Biochemist: Which surface of the target does this nanobody cover?

Structural biologist: It covers a hydrophobic helical patch, bordered by acidic side chains and a loop, on a bacterial acyl carrier protein. All structures and binding effects here are computed, not measured.

Biochemist: The target sequence is: MDHEALTQLVAETFGIAPDRVRDELAYESIPEWDSLNHVNLMLALEQRTGRSIDEDTMVELTTVAAIREFVAR

The starting binder is: QVQLQESGGGLVQPGGSLRLSCAASGSGFSMGSVGWYRQAPGKQREPVAISVSEDILVYAEPVKGRFTISRDNAQNKVYLQMNSLKPEDTAVYYCWLKPRGTIDRSWGQGTQVTVSS

Structure prediction before any mutation:
């Protein structure tokens, strides 16, 4: 999953403009990244990557930077 | 393969209540995560409520305190109790289920909820 694809996924999930999706963007740093949309993003990420994301991992993937590192592994 | 069938939609007055049900059928699965999305006319589909597990429930801000997601794992059913309904809750409501140990979600065909005086 490349950088642009992740940007679009986050933007679509939160309903925000793609230029707001920066590495420092974080869980609850904007109203759109709340607990519901966090779970929704994790579910979409599982489907796009084919990789399982358990509850412990969900609580660690709280920035765009962390998610980018996760999908790069 | 899991198939989902929603029921319980209809026409209701503002301030009223509805209980949506979603029956999952198939063999060799157990329920993992379940949820509800809705799509109003001319709008994008939006998440309403997600039960990540039996103990972890999350809700969209506009429905907090009014809607309750629940499940019956023994009967493979998912519910959405909707109280204090408003005209802006008018939408087609879709249930989904991600079986334990899987990645892909199964979706229902939707049930119409109309809140109008």
């Amino acid at each position: 999953m490349d950088h642009e694809a992740l940007t679009q996924l986050v933007a679509e999930t939160f309903g925000i403009a793609p230029d707001r999706v920066r590495d420092e963007l974080a869980y609850e740093s904007i109203p759109e990244w709340d607990s519901l949309n966090h779970v929704n993003l994790m579910l979409a990420l599982e489907q796009r990557t084919g990789r399982s994301i358990d509850e412990d991992t969900m609580v660690e993937l709280t920035t765009v930077a962390a998610i980018r590192e996760f999908v790069a592994r | 393969q899991v198939q989902l069938q929603e029921s319980g939609g209809g026409l209701v007055q503002p301030g009223g209540s509805l209980r949506l049900s979603c029956a999952a059928s198939g063999s060799g699965f157990s329920m993992g995560s379940v949820g509800w999305y809705r799509q109003a006319p001319g709008k994008q589909r939006e998440p309403v409520a997600i039960s990540v597990s039996e103990d972890i429930l999350v809700y969209a801000e506009p429905v907090k305190g009014r809607f309750t997601i629940s499940r019956d794992n023994a009967q493979n059913k998912v519910y959405l109790q909707m109280n204090s309904l408003k005209p802006e809750d008018t939408a087609v409501y879709y249930c989904w289920l991600k079986p334990r140990g899987t990645i892909d979600r199964s979706w229902g065909q939707g049930t119409q909820v109309t809140v109008s005086s």

Numbering is sequential along each chain, with no antibody scheme. Each trial mutates the best binder so far, the reference. Do Ile50Leu, Ser53Leu, Val58Gly and Tyr59Arg together give better affinity than the start?

Structural biologist: No, far poorer predicted affinity. In CDR2, Ile50 and Val58 originally cover target Leu36 and Val39, while binder Ser53 and Tyr59 only graze the surface. The variant cannot be placed reliably, so no single mutation can be blamed.

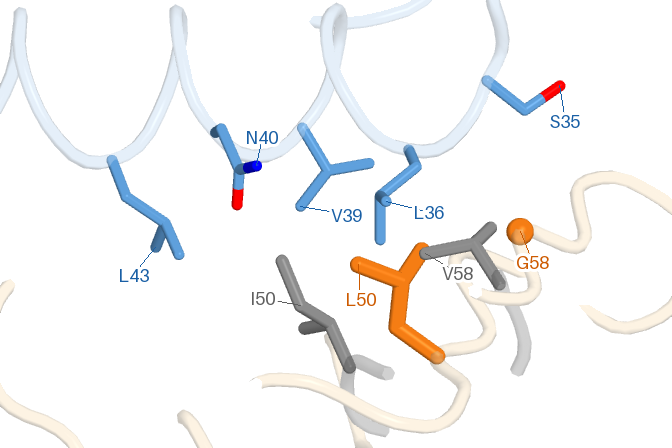
Ile50Leu and Val58Gly near target Leu36 and Val39, with old side chains gray, new ones orange and target residues blue. The close-ups each come from a single predicted structure, whose polar contacts are dashed; the discussion ignores those that don't recur across predictions.

Biochemist: What is the binding consequence of Ser53His with Lys98His?

Structural biologist: Greatly reduced binding is predicted. Lys98, in CDR3, lies against target Leu43 and forms a salt bridge with Glu46. A shorter, mostly neutral histidine probably cannot do both, though there is no dependable pose to check.

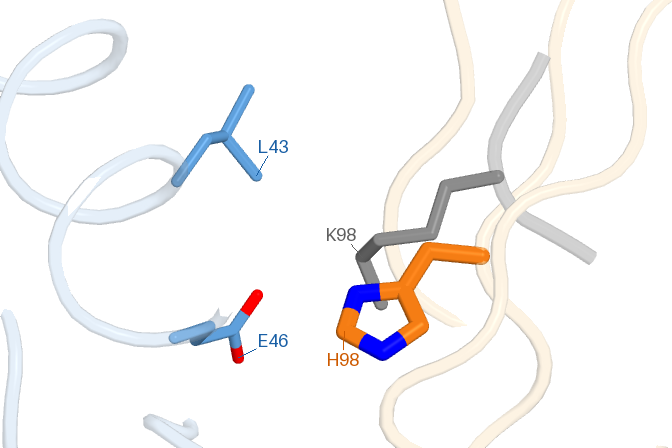
Lys98His near target Leu43 and Glu46.

Biochemist: Is the Ile56Tyr variant going to bind worse?

Structural biologist: No, it is predicted to bind far better, and becomes the reference. Isoleucine at this CDR2 position meets only target Glu55; tyrosine also reaches Val39, plausibly because its ring spans more surface. Binder Ile103 also gains contact with target Gln47.

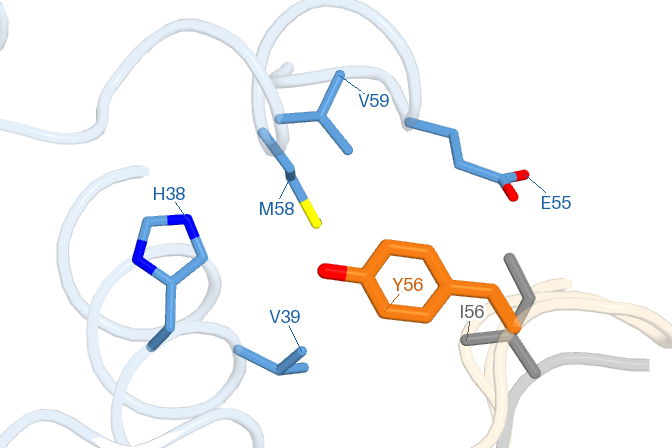
Ile56Tyr near target Val39 and Glu55.

Biochemist: True or false: Ser53His alone costs some binding.

Structural biologist: True, predicted binding falls. Both side chains hydrogen-bond to target Glu55, but neighbouring binder Val52 loses contact with target Met58. The bulkier ring may nudge CDR2 aside.

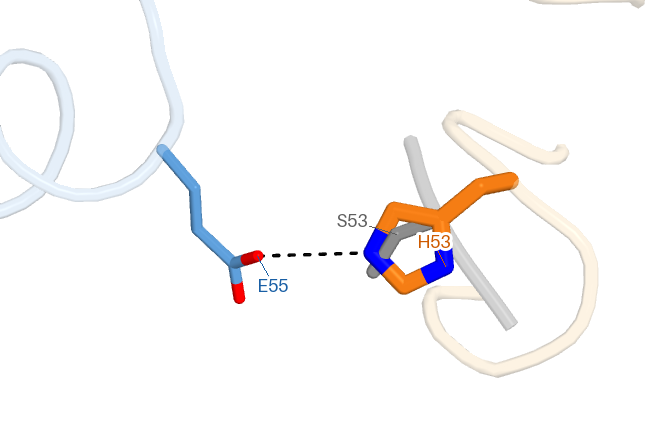
Ser53His near target Glu55.

Biochemist: True or false: Lys98Arg strengthens binding.

Structural biologist: False; modelled binding gets much weaker. Arginine keeps the salt bridge to target Glu46 but gives up the packing against Leu43, suggesting that charge alone is insufficient in this background.

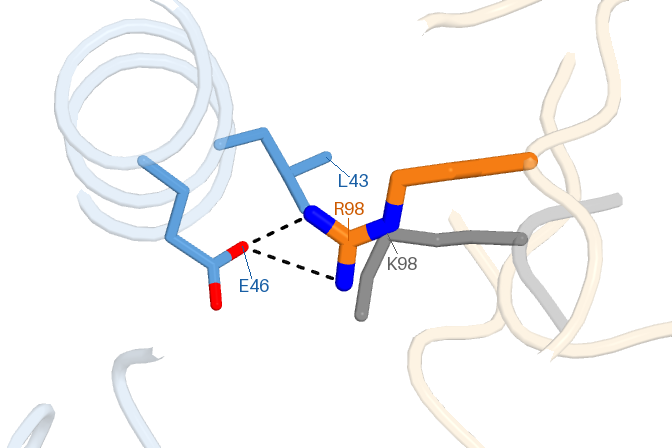
Lys98Arg near target Leu43 and Glu46.

Biochemist: Is it correct that Ile50Leu with Lys98Arg outperforms the reference?

Structural biologist: No, it is predicted to underperform badly. Leucine covers target Leu36 and Val39 as isoleucine does, while arginine again loses target Leu43. Lys98Arg could account for the drop, leaving leucine's own effect unclear.

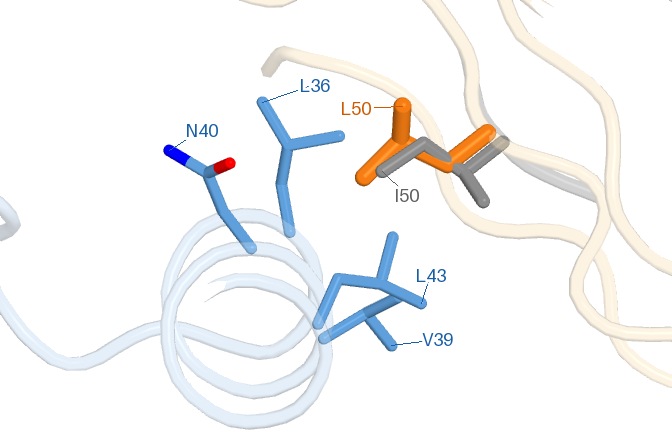
Ile50Leu near target Leu36 and Val39.

Biochemist: Does Val58Ala give better affinity?

Structural biologist: No, poorer computed affinity. Alanine still rests on target Ser35 and Leu36 but no longer reaches Val39, probably leaving that hydrophobic side chain less buried.

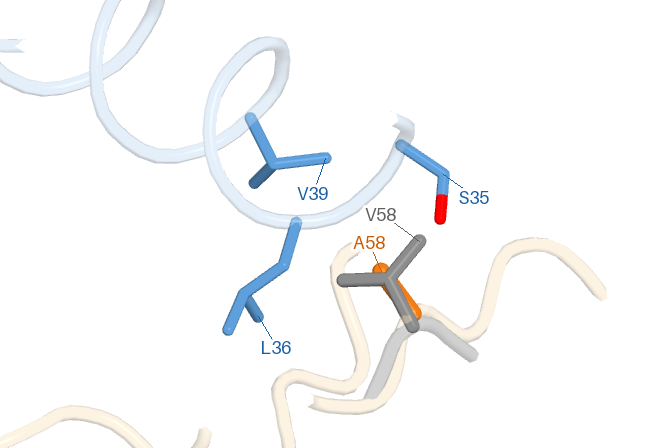
Val58Ala near target Ser35, Leu36 and Val39.

Biochemist: Summarise the effect of combining Ser33Phe, Asp55Ser, Val58Ala and Lys98Arg.

Structural biologist: Enhanced predicted binding, so all four carry forward. In CDR1, Ser33 has no lasting contact, whereas phenylalanine nestles against target Val39, Leu43, Asp54 and Met58. Binder Arg98 loses target Leu43 but keeps the Glu46 salt bridge, packs against that glutamate and hydrogen-bonds to the target's Ile53 backbone. Binder position 55 stays off the interface, and Ala58 again misses target Val39.

Elsewhere, binder Tyr56 trades target Val39 for Val59, and binder Tyr37 loses its hydrogen bond to target Asn40. Binder Ile103 gains target Arg51 and exchanges packing against Gln47 for a backbone hydrogen bond. Phenylalanine may cover what the two individually harmful mutations expose, but no trial isolates it.

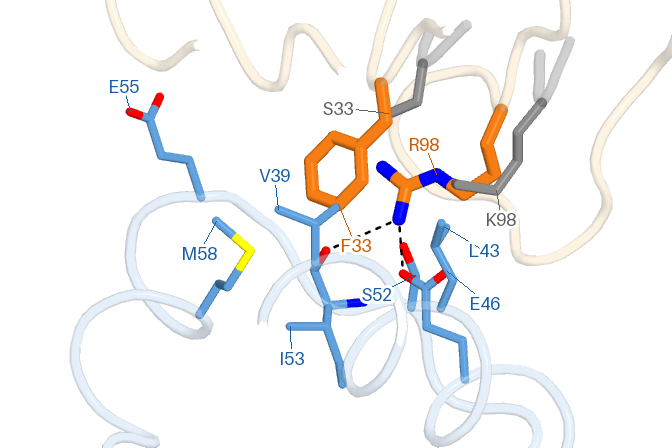
Lys98Arg and Ser33Phe near target Val39, Leu43, Glu46, Ile53 and Met58.

Biochemist: Is Asp104Gln going to bind worse?

Structural biologist: No, about equally in the prediction, so the reference stays. This CDR3 aspartate only brushes target Gln47, and glutamine makes no persistent contact, so little seems at stake.

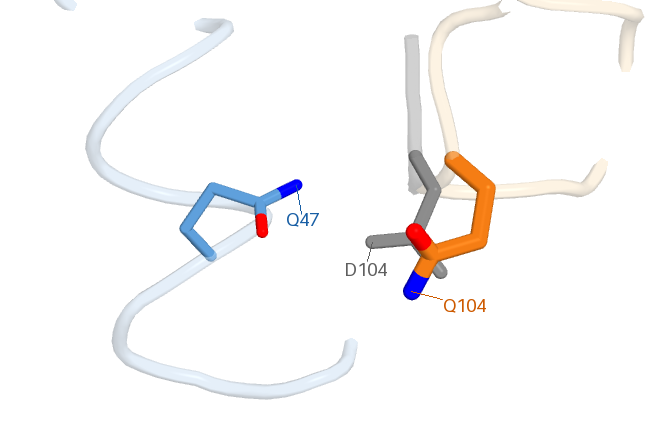
Asp104Gln near target Gln47.

Biochemist: True or false: Tyr56Val with Tyr59Lys costs binding.

Structural biologist: True, much of the predicted binding is lost. Binder Tyr56 lies on target Met58 and Val59, which valine fails to reach. Binder position 59 is marginal with either side chain, so losing the ring at 56 is the likelier cause.

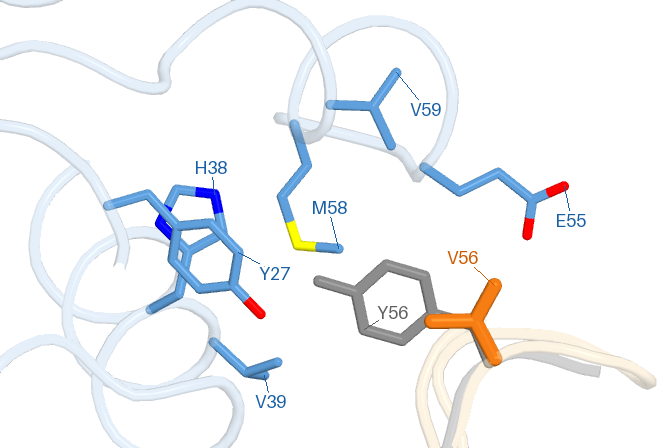
Tyr56Val near target Met58 and Val59.

Biochemist: True or false: Gly28Leu, Met31Tyr, Arg98Lys and Thr102Ser together strengthen binding.

Structural biologist: False; computed binding is far weaker. Neither CDR1 position, 28 or 31, engages the target before or after. Lysine keeps the salt bridge and regains target Leu43, but loses the bond to the Ile53 backbone. Binder position 102 loses its backbone hydrogen bond to target Ser52, and binder Arg105 leaves target Leu43. A looser hold on the target's loop may explain the result.

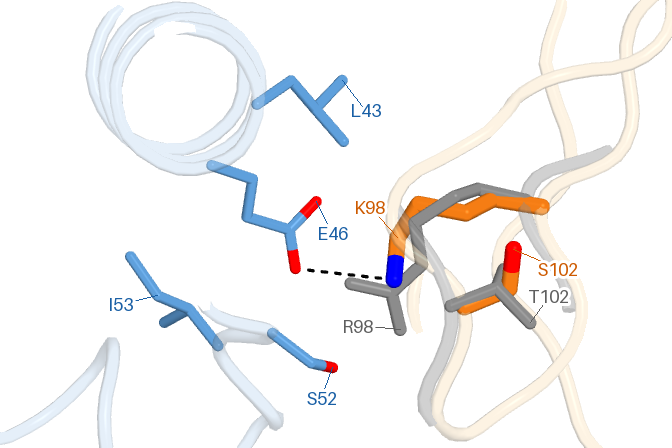
Arg98Lys and Thr102Ser near target Leu43, Glu46, Ser52 and Ile53.

Biochemist: Is it correct that Ile103Lys outperforms the reference?

Structural biologist: No, its predicted binding is far worse. Isoleucine fits against target Glu46, Gly50, Arg51 and Ser52, with a backbone hydrogen bond to Gln47; lysine retains only Gly50. Binder Arg98 also loses its bond to target Ile53, and binder Arg105 its contact with target Leu43. A long, positive side chain near target Arg51 may unsettle CDR3.

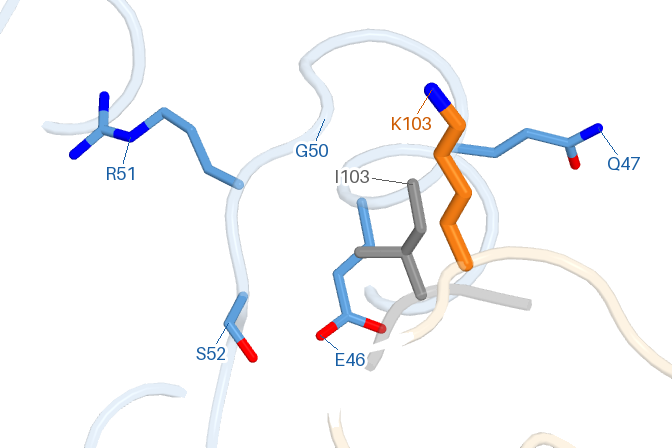
Ile103Lys near target Glu46, Gln47, Gly50, Arg51 and Ser52.

Biochemist: Does Ile103Thr with Arg105His give better affinity?

Structural biologist: Yes, better predicted affinity, and both enter the reference. Threonine keeps target Glu46, Ser52 and the backbone bond to Gln47, but drops Gly50 and Arg51. Histidine merely skims target Leu43 and Gln47, where arginine packs against the leucine. Binder Phe33 also loses target Val39. These contacts do not explain the gain.

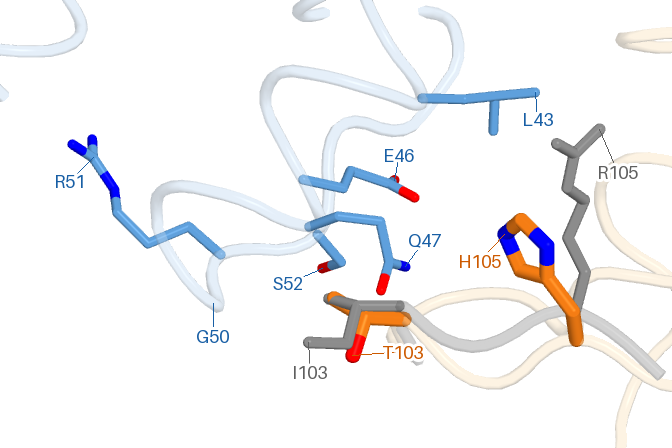
Ile103Thr and Arg105His near target Leu43, Glu46, Gln47 and Ser52.

Biochemist: What is the consequence of the reversal, Thr103Ile?

Structural biologist: Essentially unaltered predicted binding, so threonine stays. Isoleucine recovers target Gly50 and keeps the other contacts. Either beta-branched side chain seems to fit, which points to Arg105His as the source of the preceding gain.

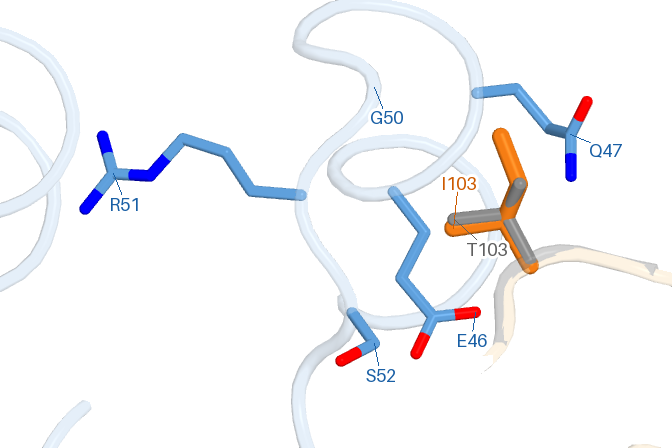
Thr103Ile near target Glu46, Gly50 and Ser52.

Biochemist: Will a variant with Arg98Asn, Arg100Tyr, Gly101Lys and Thr103Gln bind worse?

Structural biologist: Yes, far worse, as modelled. In the reference, Arg98 forms salt bridges with both target Glu46 and Asp54 and bonds to the Ile53 backbone; asparagine loses all three. Binder position 100 loses a glancing contact with target Asp54, and Gly101Lys removes a backbone hydrogen bond to it. Binder Gln103 makes only faint contacts in place of threonine's packing and backbone bond. Binder Phe33 leaves target Asp54, although it and binder Val52 gain target Val39. Dismantling CDR3's polar network probably outweighs that.

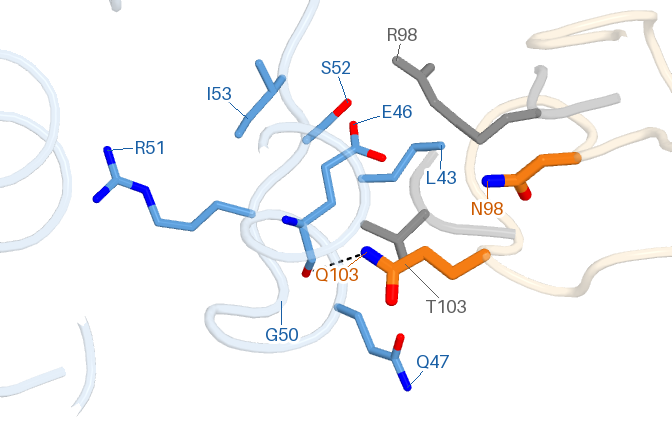
Thr103Gln and Arg98Asn near target Glu46, Gln47, Ser52 and Ile53.

Biochemist: True or false: Ser53Asn costs binding.

Structural biologist: False; predicted binding is retained at about the same level, and serine stays. Asparagine preserves the hydrogen bond to target Glu55 and adds packing there. Binder Tyr56 shifts from target Val59 to Ser35 and Val39, bonding to the Ser35 backbone, with no evident net benefit.

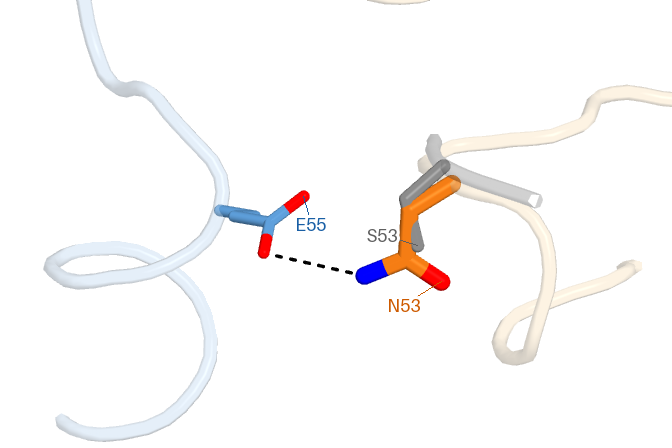
Ser53Asn near target Glu55.

Biochemist: True or false: Ala58Thr strengthens binding.

Structural biologist: False; computed binding is essentially unchanged, and alanine stays. Both sit on target Ser35 and Leu36. Binder Phe33 regains target Val39, apparently to little effect.

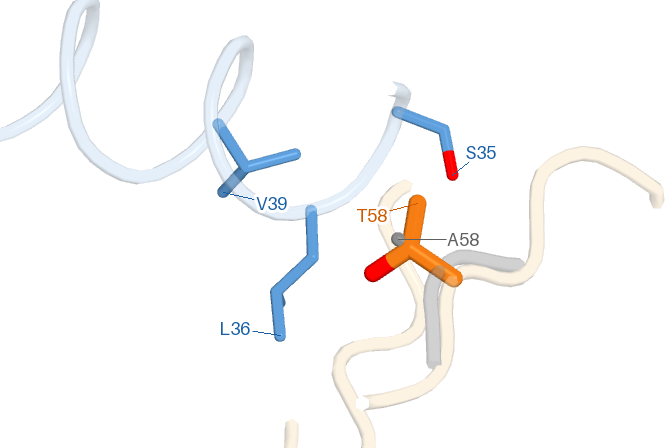
Ala58Thr near target Ser35, Leu36 and Val39.

Biochemist: Is it correct that Arg100Thr outperforms the reference?

Structural biologist: No, predicted performance is on par. Either side chain only grazes target Asp54, so this positive charge seems dispensable.

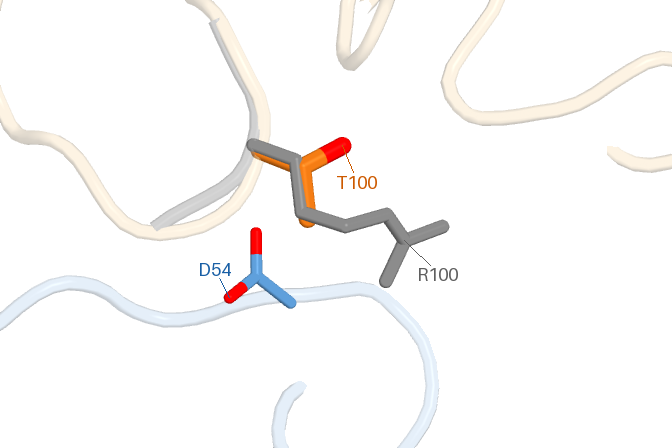
Arg100Thr near target Asp54.

Biochemist: Which design is best overall?

Structural biologist: The one carrying Ser33Phe, Asp55Ser, Ile56Tyr, Val58Ala, Lys98Arg, Ile103Thr and Arg105His, predicted to bind far better than the start. Its sequence is: QVQLQESGGGLVQPGGSLRLSCAASGSGFSMGFVGWYRQAPGKQREPVAISVSESYLAYAEPVKGRFTISRDNAQNKVYLQMNSLKPEDTAVYYCWLRPRGTTDHSWGQGTQVTVSS

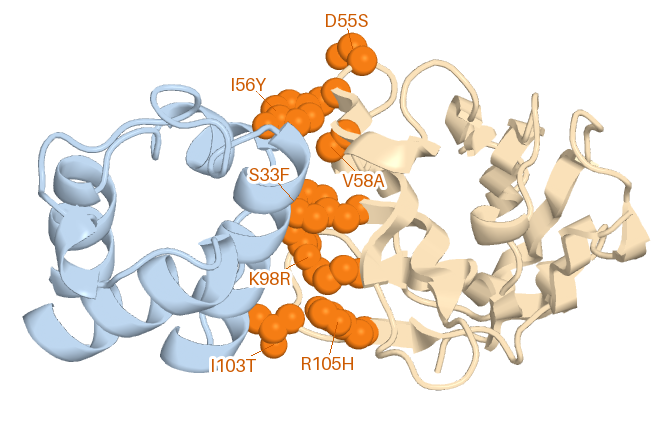
The final complex, with the target pale blue, the binder pale orange and side chains that differ from the start as orange spheres.

Biochemist: So what does this target want from a binder?

Structural biologist: The predictions favor hydrophobic cover for its helices and polar anchors along its loop. Binder Tyr56 lies over target Glu55, Met58 and Val59, and has the clearest support. Binder Phe33, tested only in combination, joins Trp96 over target Leu43, while binder Pro47, Ile50 and Ala58 surround target Leu36.

At the acidic edge, they favor a long, positive side chain at binder position 98, paired with target Glu46. Lysine does better before Phe33 and its accompanying mutations arrive; afterwards arginine also reaches the loop. Binder Gly101 and a beta-branched threonine or isoleucine at 103 supply backbone hydrogen bonds, and a small polar serine or asparagine at binder 53 suits target Glu55. Histidine appears preferable to arginine at binder 105, for unclear reasons.

They argue against histidine at binder 53 and lysine at 103, and against combinations that shrink 56 or put a short, neutral residue at 98. Each choice depends on its neighbours, since two mutations that weaken predicted binding alone both belong to the best design.